A helical binder faces a problem of mixed chemistry at this site on an AraC-family transcriptional regulator from Vibrio. Aromatic and aliphatic side chains lie beside charged groups and exposed backbone, and covering a polar atom costs its hydrogen bonds to water. No binding was measured: the structures and outcomes alike were computed.

Target sequence: MTWHANFTDQVFTALMPYVREHNLTLDNAAKLLKMSPRTLQRRLNEERTNFRHIKDNLLFTVAVEMMGEELSLTHIASQLGFSDISHFSRSFKRISGLTPKLYQRTVLSLNPSQR

Starting binder, 85 residues: MDELFKMLEDLKEKMLELIEEEQKGDDGDDKITRREIERFRKRLKRVEEKAEKIEDSVEFKIRLRVVQDLFRVLENYYEEQEANQ

Folding the sequences together gives this model.
Amino acid sequence: MTWHANFTDQVFTALMPYVREHNLTLDNAAKLLKMSPRTLQRRLNEERTNFRHIKDNLLFTVAVEMMGEELSLTHIASQLGFSDISHFSRSFKRISGLTPKLYQRTVLSLNPSQR
Amino acid sequence: MDELFKMLEDLKEKMLELIEEEQKGDDGDDKITRREIERFRKRLKRVEEKAEKIEDSVEFKIRLRVVQDLFRVLENYYEEQEANQ
Repeated sequence: MTWHANFTDQVFTALMPYVREHNLTLDNAAKLLKMSPRTLQRRLNEERTNFRHIKDNLLFTVAVEMMGEELSLTHIASQLGFSDISHFSRSFKRISGLTPKLYQRTVLSLNPSQR
Repeated sequence: MDELFKMLEDLKEKMLELIEEEQKGDDGDDKITRREIERFRKRLKRVEEKAEKIEDSVEFKIRLRVVQDLFRVLENYYEEQEANQ
């Protein structure tokens, strides 16, 4: 029987609606999930992940959606809570392997359908 | 599930290696071959078929999306190579 990542998936599901609100911190996530930040981090660690990994994945997903809305990369970085575009680019590349600019120029240009 | 994640990670790493070679702008003699593209296509299709019969996690869907996107980039580079021969 495979490991059930039910808690990790619950965290993804609970946080997705709040990604664009600039408040995706461990403290804010823990508040939304009605537990302490320490408990949240511990339960994620038990499933071999951590909050940074979850945040990076969520930010990638929402960033791609925002690119499909023709928002500028600077606007996307700001709305997702990054201090500058360089930090946004590193987070995005950590997940996708591509910078946001390259992703726009290649993936989105080749197939404008963003699903 | 660990098997599917490992398959996706292996594909991601190999696809990125080729994409980075294309991005250097000084890509001398090495070309993306038709055999490489078809091998990636077959492996990706196998992951997709296995995923249809199990419930996906949110993380799995994201990782699959990334690999699918990288494959489209490689397909475009291959098509450009064929058009420029």

The binder presented its first and third helices to the target. Each round applied several swaps to the baseline, the best design so far. Swapped residues are always the binder's, and their contact partners the target's.

## Round 1

Asp27Gly/Asp69Leu/Asn76Met changed a loop residue without steady contact and two in helix 3: Asp69, hydrogen-bonded to target Tyr103 and touching Val107, and Asn76, against Leu110. Predicted affinity stood below the baseline's. Leu69 reached Phe60, Val64 and Tyr103, and Met76 touched Thr106, but the added nonpolar contact apparently did not repay lost hydrogen bonds, including binder Glu59's to target His53.

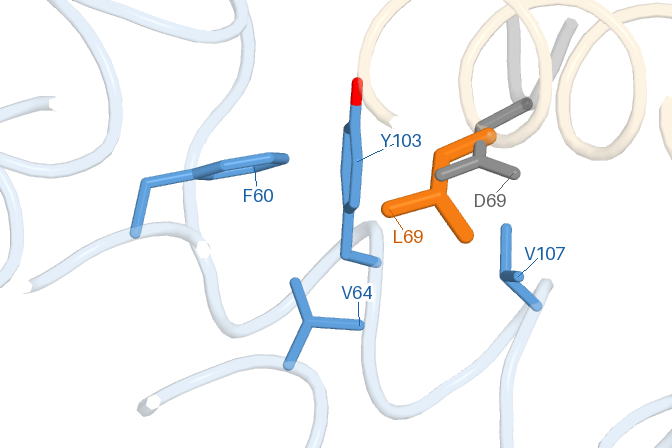
Asp69Leu near target Phe60, Val64, Tyr103 and Val107, with the old side chain gray, the new orange and target residues blue. Each close-up shows one of several predicted models, with close polar atoms joined by dashes; the description keeps to bonds found in a majority of the models.

## Round 2

In Ile19Arg/Leu70Asn, both old residues met target Leu98, Ile19 glancingly from helix 1 and Leu70 firmly from helix 3. With these swaps, binding was expected to fall. Asn70 hydrogen-bonded to the Ser96 backbone, but the binder shifted and helix 1 lost contacts. Polar groups may be poor neighbours for Leu98.

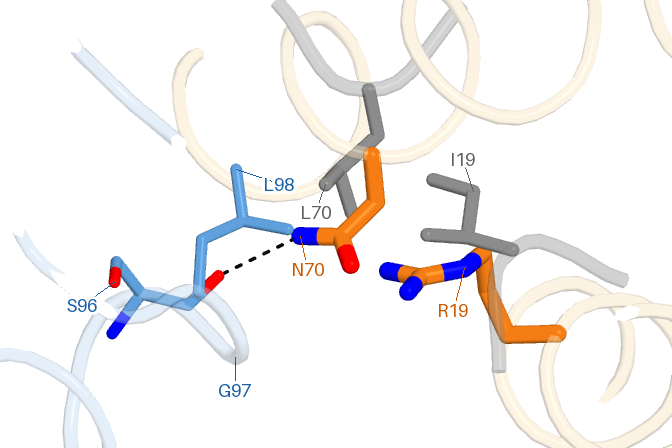
Leu70Asn and Ile19Arg beside target Ser96, Gly97 and Leu98.

## Round 3

Ile19Arg/Glu59Leu replaced the isoleucine near target Leu98 and a helix 3 glutamate that touched Phe12 and hydrogen-bonded to His53. Checked in silico, it looked like a downgrade. Arg19 lay against Leu98 and Leu59 against Phe12 and Asn57, while binder Gln23 left target Leu102. Arg19, common to two losses, was a suspect.

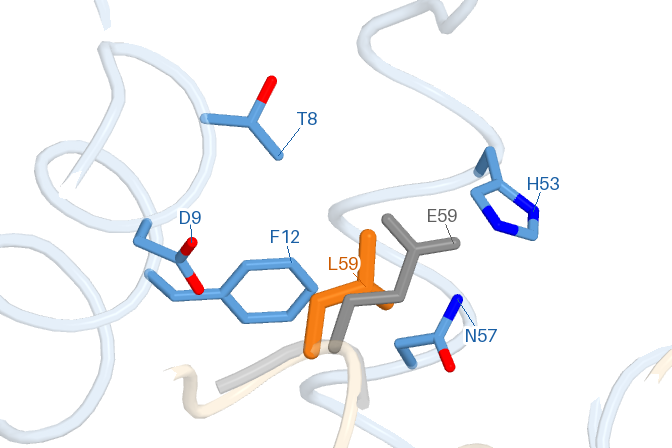
Glu59Leu near target Phe12, His53 and Asn57.

## Round 4

Ser57Asn/Val73Ala/Asn76Met altered a loop serine grazing target Asp9, a helix 3 valine on Thr106 and Val107, and the asparagine on Leu110. This variant matched the baseline in predicted binding. Ala73 scarcely reached its partners, but Asn57 found target Trp3 and Met76 found Thr106, perhaps compensating.

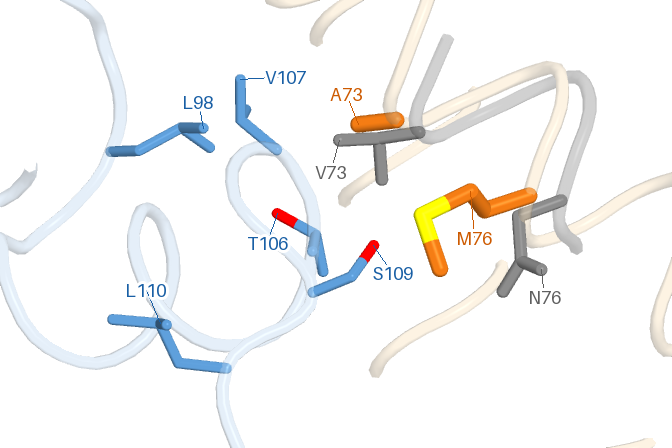
Val73Ala and Asn76Met near target Thr106, Val107 and Leu110.

## Round 5

Lys12Asn/Ile62His/Asp69Leu involved a helix 1 lysine bonded to the target's Ile95 backbone, a helix 3 isoleucine on Asn57 and Phe60, and the aspartate at Tyr103. Predicted affinity stood far below the baseline's. No reliable pose emerged, so contacts could not explain the loss.

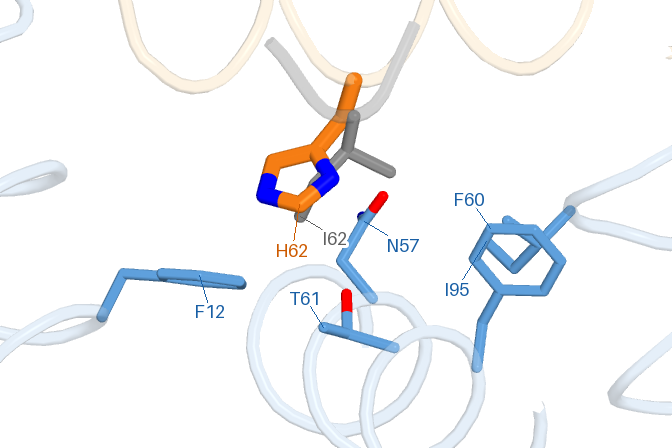
Ile62His with target Phe12, Asn57 and Phe60.

## Round 6

Lys61Arg/Val66Phe exchanged two helix 3 residues, a lysine without steady contact and a valine against target Phe60 and Ser96. The model expected binding to drop sharply. Arg61 stayed free, and Phe66 added Tyr103, but binder Ile62 lost target Asn57 and Leu70 lost Leu98. The ring may have displaced its neighbours.

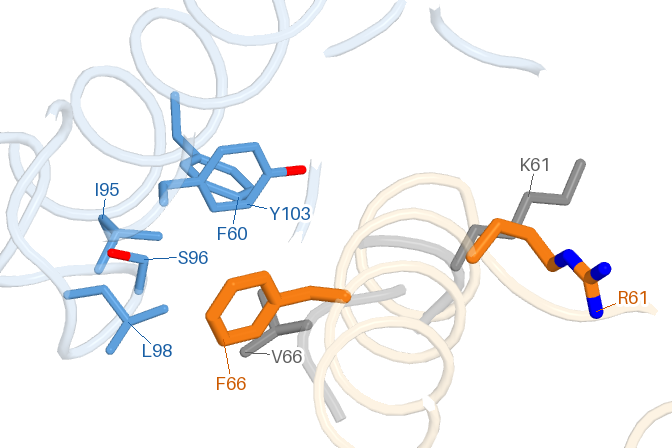
Val66Phe and Lys61Arg, with target Phe60, Ser96 and Tyr103.

## Round 7

Leu16Val/Arg65Ala/Asn76Asp changed a helix 1 leucine on target Gly97, a helix 3 arginine brushing Val64 and Tyr103, and the asparagine on Leu110. In silico, it looked like an upgrade, and it became the baseline. Val16 touched Gly97 and Leu98, Ala65 was free, and Asp76 kept Leu110. Binder Lys12 gained a bond to the Arg94 backbone, though Asp69 lost its bond to Tyr103. Smaller side chains may have allowed a closer fit, but no swap was tested alone.

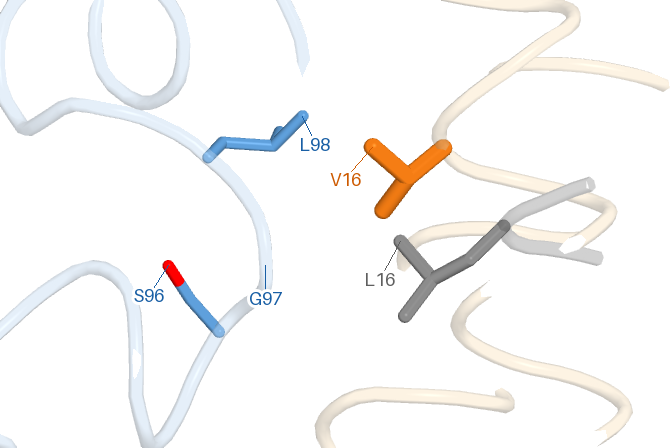
Leu16Val beside target Ser96, Gly97 and Leu98.

## Round 8

Lys12Leu/Glu20Gly/Gln23Leu recast helix 1. Lys12 had bonded to the target's Arg94 and Ile95 backbone, Glu20 had grazed Lys93, and Gln23 had touched Leu102 and bonded to Arg105. The variant underperformed the baseline in predicted binding. Leu12 met Ser96 and Leu23 kept Leu102, but neither side chain can hydrogen-bond, and Gly20 may have loosened the helix.

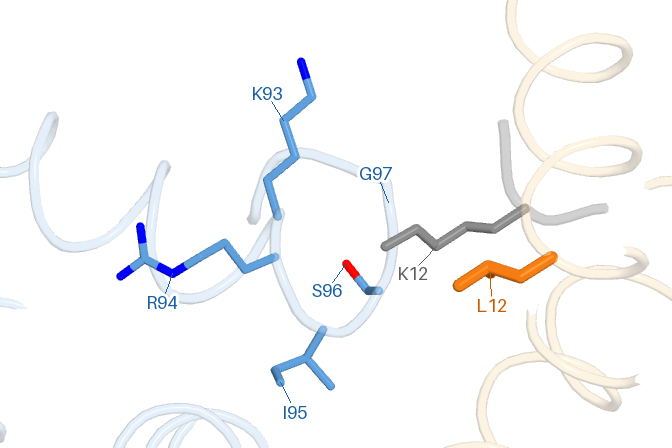
Lys12Leu near target Arg94, Ile95 and Ser96.

## Round 9

Asp2Trp/Glu59Arg/Val66Phe replaced an aspartate paired with target Arg48, the glutamate against His53, and the valine on Phe60 and Ser96. Predicted affinity stood level with the baseline's. Trp2 lay on Arg48, Phe66 reached Tyr103, and Arg59 touched Thr8 and Phe12 while forming a salt bridge with Asp9. These gains possibly offset the loss of binder Lys12's backbone bonds.

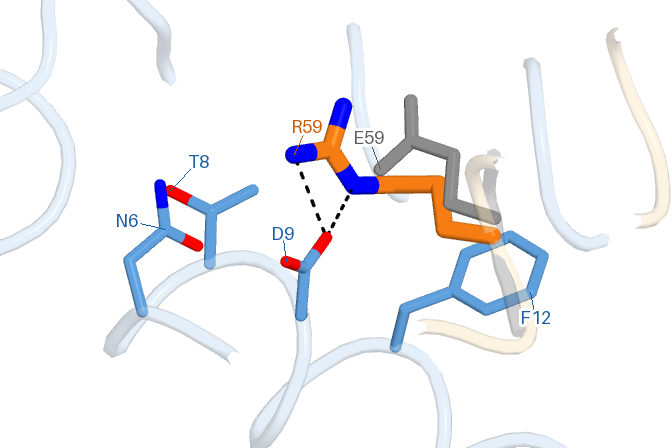
Glu59Arg near target Thr8, Asp9 and Phe12, with the old binder laid onto the new pose.

## Round 10

Glu20Trp/Ile62Val/Leu70Lys changed the glutamate near target Lys93, the isoleucine on Phe60 and the leucine on Leu98. Once these were applied, computed binding fell steeply. No dependable pose remained to inspect, though shrinking one hydrophobic contact and charging another could both have been costly.

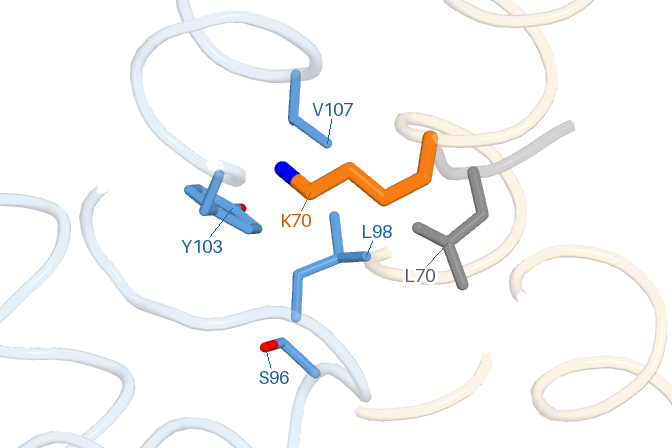
Leu70Lys near target Ser96, Leu98 and Tyr103, with the variant laid onto the earlier pose.

## Round 11

Glu59Leu/Val66Asn revisited the glutamate against target His53 and the valine on Phe60 and Ser96. The computed check suggested an upgrade, and the pair entered the baseline. Leu59 packed against Thr8, Phe12 and Asn57, while Asn66 hydrogen-bonded to the Ile95 and Ser96 backbone. Each plausibly suited its surroundings, hydrocarbon beside a ring and an amide beside backbone. Leu59 had also featured in round 3's loss, so its benefit, if any, depended on context.

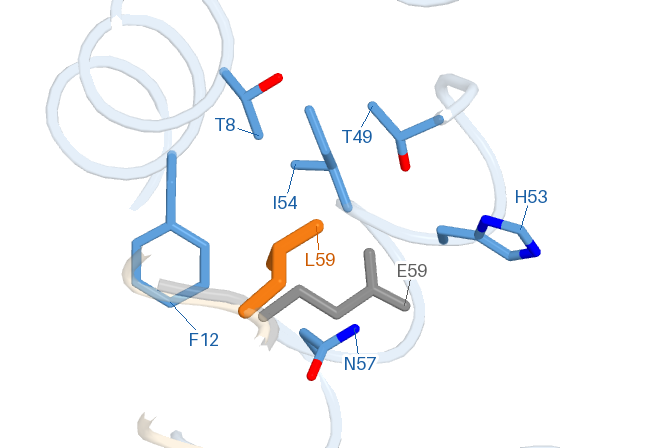
Glu59Leu among target Thr8, Phe12, His53 and Asn57.

## Round 12

Glu55Met/Leu70Val/Tyr77Asn altered a loop glutamate skimming target Trp3, the leucine on Leu98, and a helix 3 tyrosine skimming Thr106. This design fell short of the baseline in modelled binding. Met55 remained marginal and Asn77 was free. Val70 still touched Leu98, but binder Val16 no longer did, hinting that the shorter side chain disturbed this cluster.

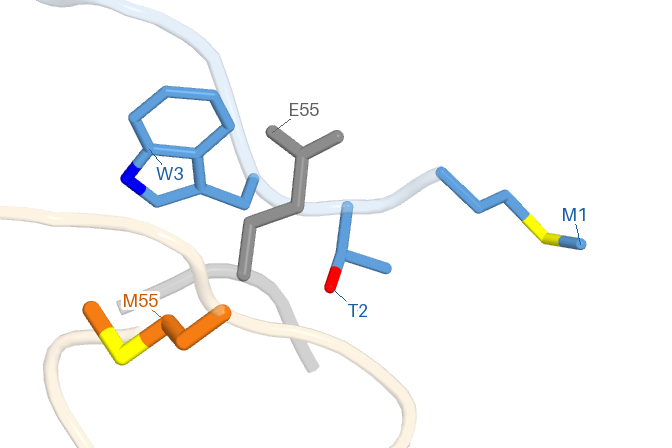
Glu55Met near target Met1, Thr2 and Trp3.

## Round 13

Asn66Phe/Asp76Met replaced the amide bonded to the target's Ile95 and Ser96 backbone and an aspartate by then without steady contact. Predicted affinity stood below the baseline's. Phe66 touched Phe60, Ser96 and Tyr103, and Met76 touched Leu110. That packing seemingly could not replace the backbone bonds of Asn66 and of binder Lys12, which lost Arg94.

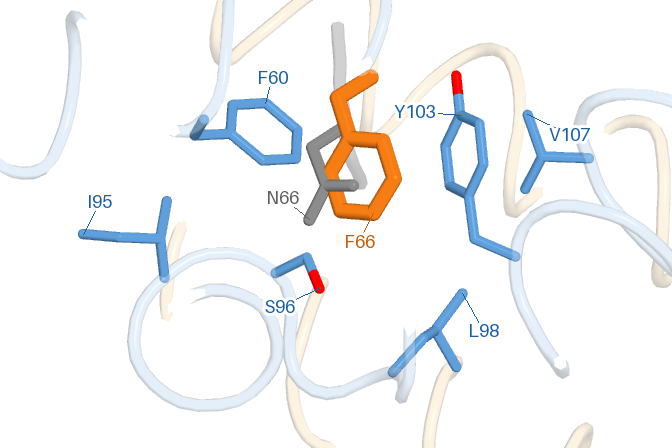
Asn66Phe among target Phe60, Ile95, Ser96 and Tyr103.

## Round 14

Lys61Arg/Ala65Glu/Asp69Leu changed two residues lacking steady contacts and the aspartate on target Val107. Binding was predicted to stay flat. Arg61 and Glu65 remained unengaged, and Leu69 kept Val107 and added Arg115. The tolerance of Arg61 here made Phe66 the likelier cause of round 6's loss.

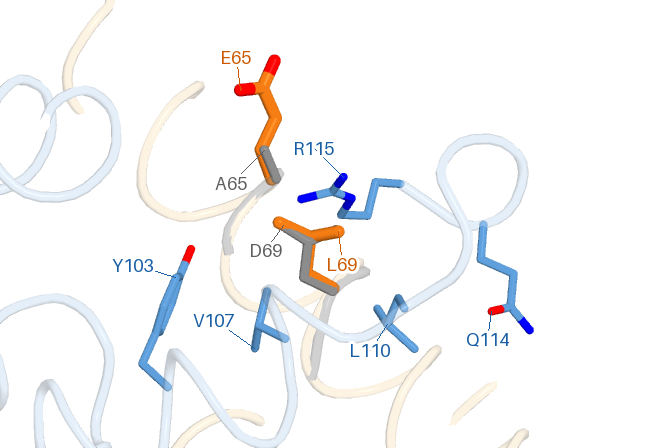
Asp69Leu and Ala65Glu, with target Tyr103, Val107 and Arg115.

## Round 15

Asp69Leu/Val73Ala exchanged the aspartate on target Val107 and the valine spanning Thr106, Val107 and Leu110. In silico, it looked like a downgrade. Both new residues touched only Val107, and binder Lys12 and Asn66 each lost a backbone bond. Since Leu69 had just been tolerated, trimming Val73 was the more probable cause, although round 4 had absorbed that swap in other company.

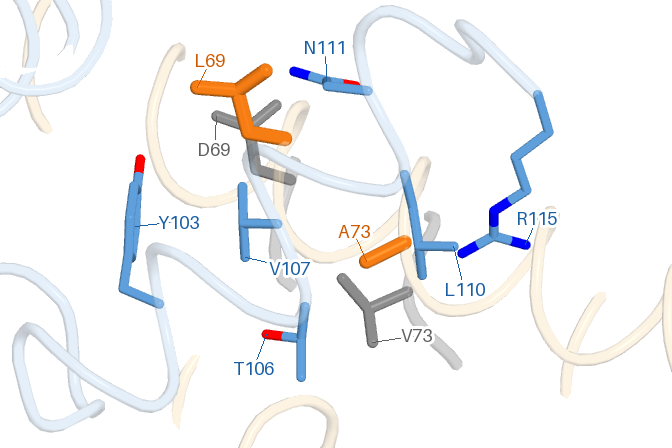
Val73Ala and Asp69Leu near target Thr106, Val107 and Leu110.

## Round 16

Asn66His/Leu70Gln/Arg72Val altered the backbone-bonding amide, the leucine on target Leu98, and a helix 3 arginine grazing Leu110. The variant badly underperformed the baseline in predicted binding. His66 turned to Phe60, Val64 and Tyr103, Gln70 bonded to the Ser96 backbone, and Val72 met Asn111. A new hydrogen bond was apparently little return for abandoning Asn66's bonds and the Leu98 packing.

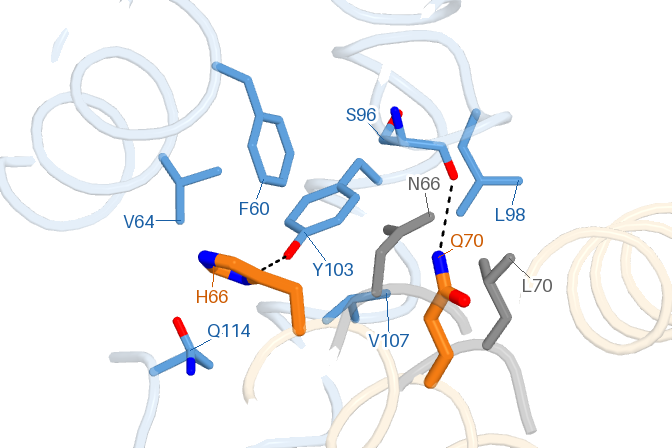
Asn66His and Leu70Gln near target Phe60, Ser96, Leu98 and Tyr103.

## Round 17

Asn66Phe/Val73Ala replaced the amide at the target's Ile95 and Ser96 and the valine across Thr106, Val107 and Leu110. Predicted affinity stood far below the baseline's. The binder shifted, with Phe66 against Phe60, Ser96 and Tyr103 and Ala73 holding only Val107. Weakening two footholds on one helix probably compounded the damage.

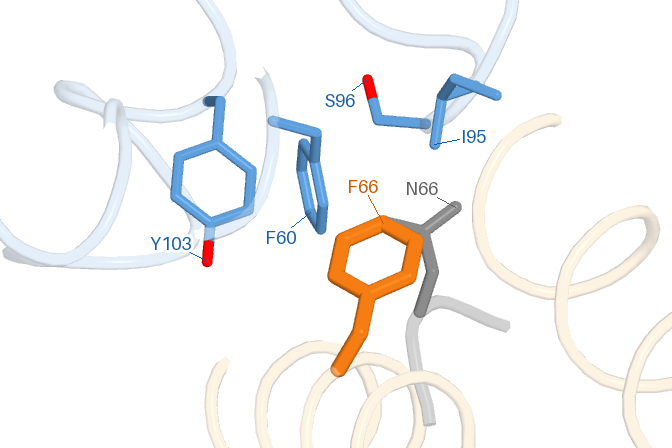
Asn66Phe beside target Phe60, Ile95, Ser96 and Tyr103.

## Round 18

Glu20Tyr/Gln23Glu/Glu55Trp changed a glutamate by then paired with target Lys93, the glutamine at Leu102 and Arg105, and the loop glutamate near Trp3. With these applied, computed binding stayed flat. Tyr20 covered Leu98 and Leu102 and bonded to the Thr99 backbone, Glu23 paired with Arg105, and Trp55 was free. One salt bridge had replaced another, perhaps an even trade.

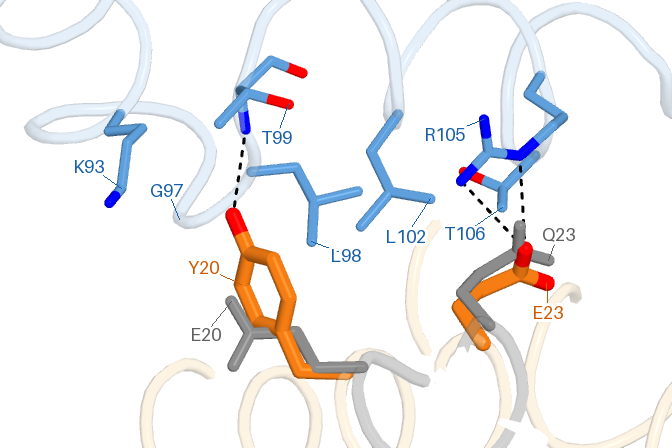
Glu20Tyr and Gln23Glu near target Lys93, Leu98, Thr99, Leu102 and Arg105.

## Round 19

Glu55Ile/Leu70Glu/Arg72His replaced the leucine on target Leu98 and two residues only skimming Trp3 and Leu110. The computed check indicated a severe downgrade. No trustworthy pose was found, but a carboxylate beside Leu98 was a plausible liability.

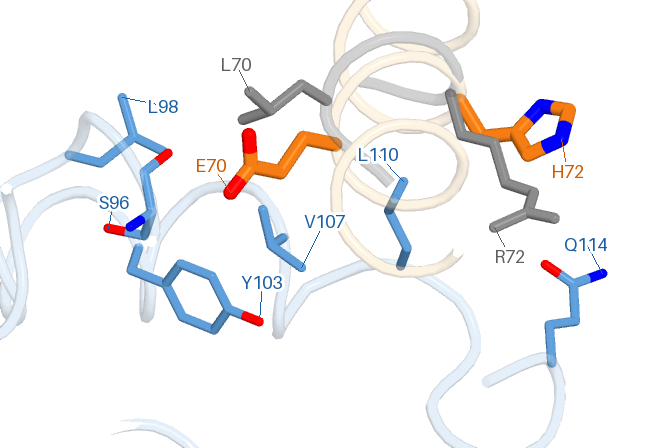
Leu70Glu and Arg72His near target Leu98, Val107 and Leu110, with the variant laid onto the earlier pose.

## The resulting design

The best design was that of round 11, carrying Leu16Val/Glu59Leu/Arg65Ala/Val66Asn/Asn76Asp. It was predicted to bind far better than the start, with a confidently modelled interface.

Final binder: MDELFKMLEDLKEKMVELIEEEQKGDDGDDKITRREIERFRKRLKRVEEKAEKIEDSVLFKIRLANVQDLFRVLEDYYEEQEANQ

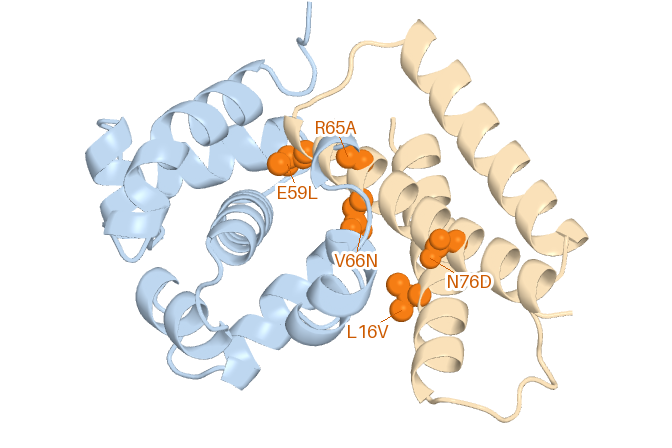
The whole final complex, with the target pale blue, the binder pale orange and side chains that differ from the start as orange spheres.

The predictions favored aliphatic side chains along binder helix 3: Val58, Leu59 and Ile62 around target Phe12, Asn57 and Phe60, Leu70 on Leu98, and Val73 across Thr106, Val107 and Leu110. At the target's exposed backbone from Arg94 to Ser96, they favored hydrogen-bond donors, binder Lys12 and Asn66, with a compact Val16 beside target Gly97. Binder Asp2, Glu20 and Gln23 supplied polar partners for target Arg48, Lys93 and Arg105, though these positions, like 61, 65 and 69, accepted some alternatives.

Because swaps came in groups, the cautions are inferences. Every variant that replaced binder Lys12, Ile62 or Leu70, or put arginine at 19, was predicted to bind less well. Rings at 66 and alanine at 73 at best broke even. The predictions thus favored keeping charge and polarity away from position 70, and preserving the backbone hydrogen bonds over adding hydrophobic bulk.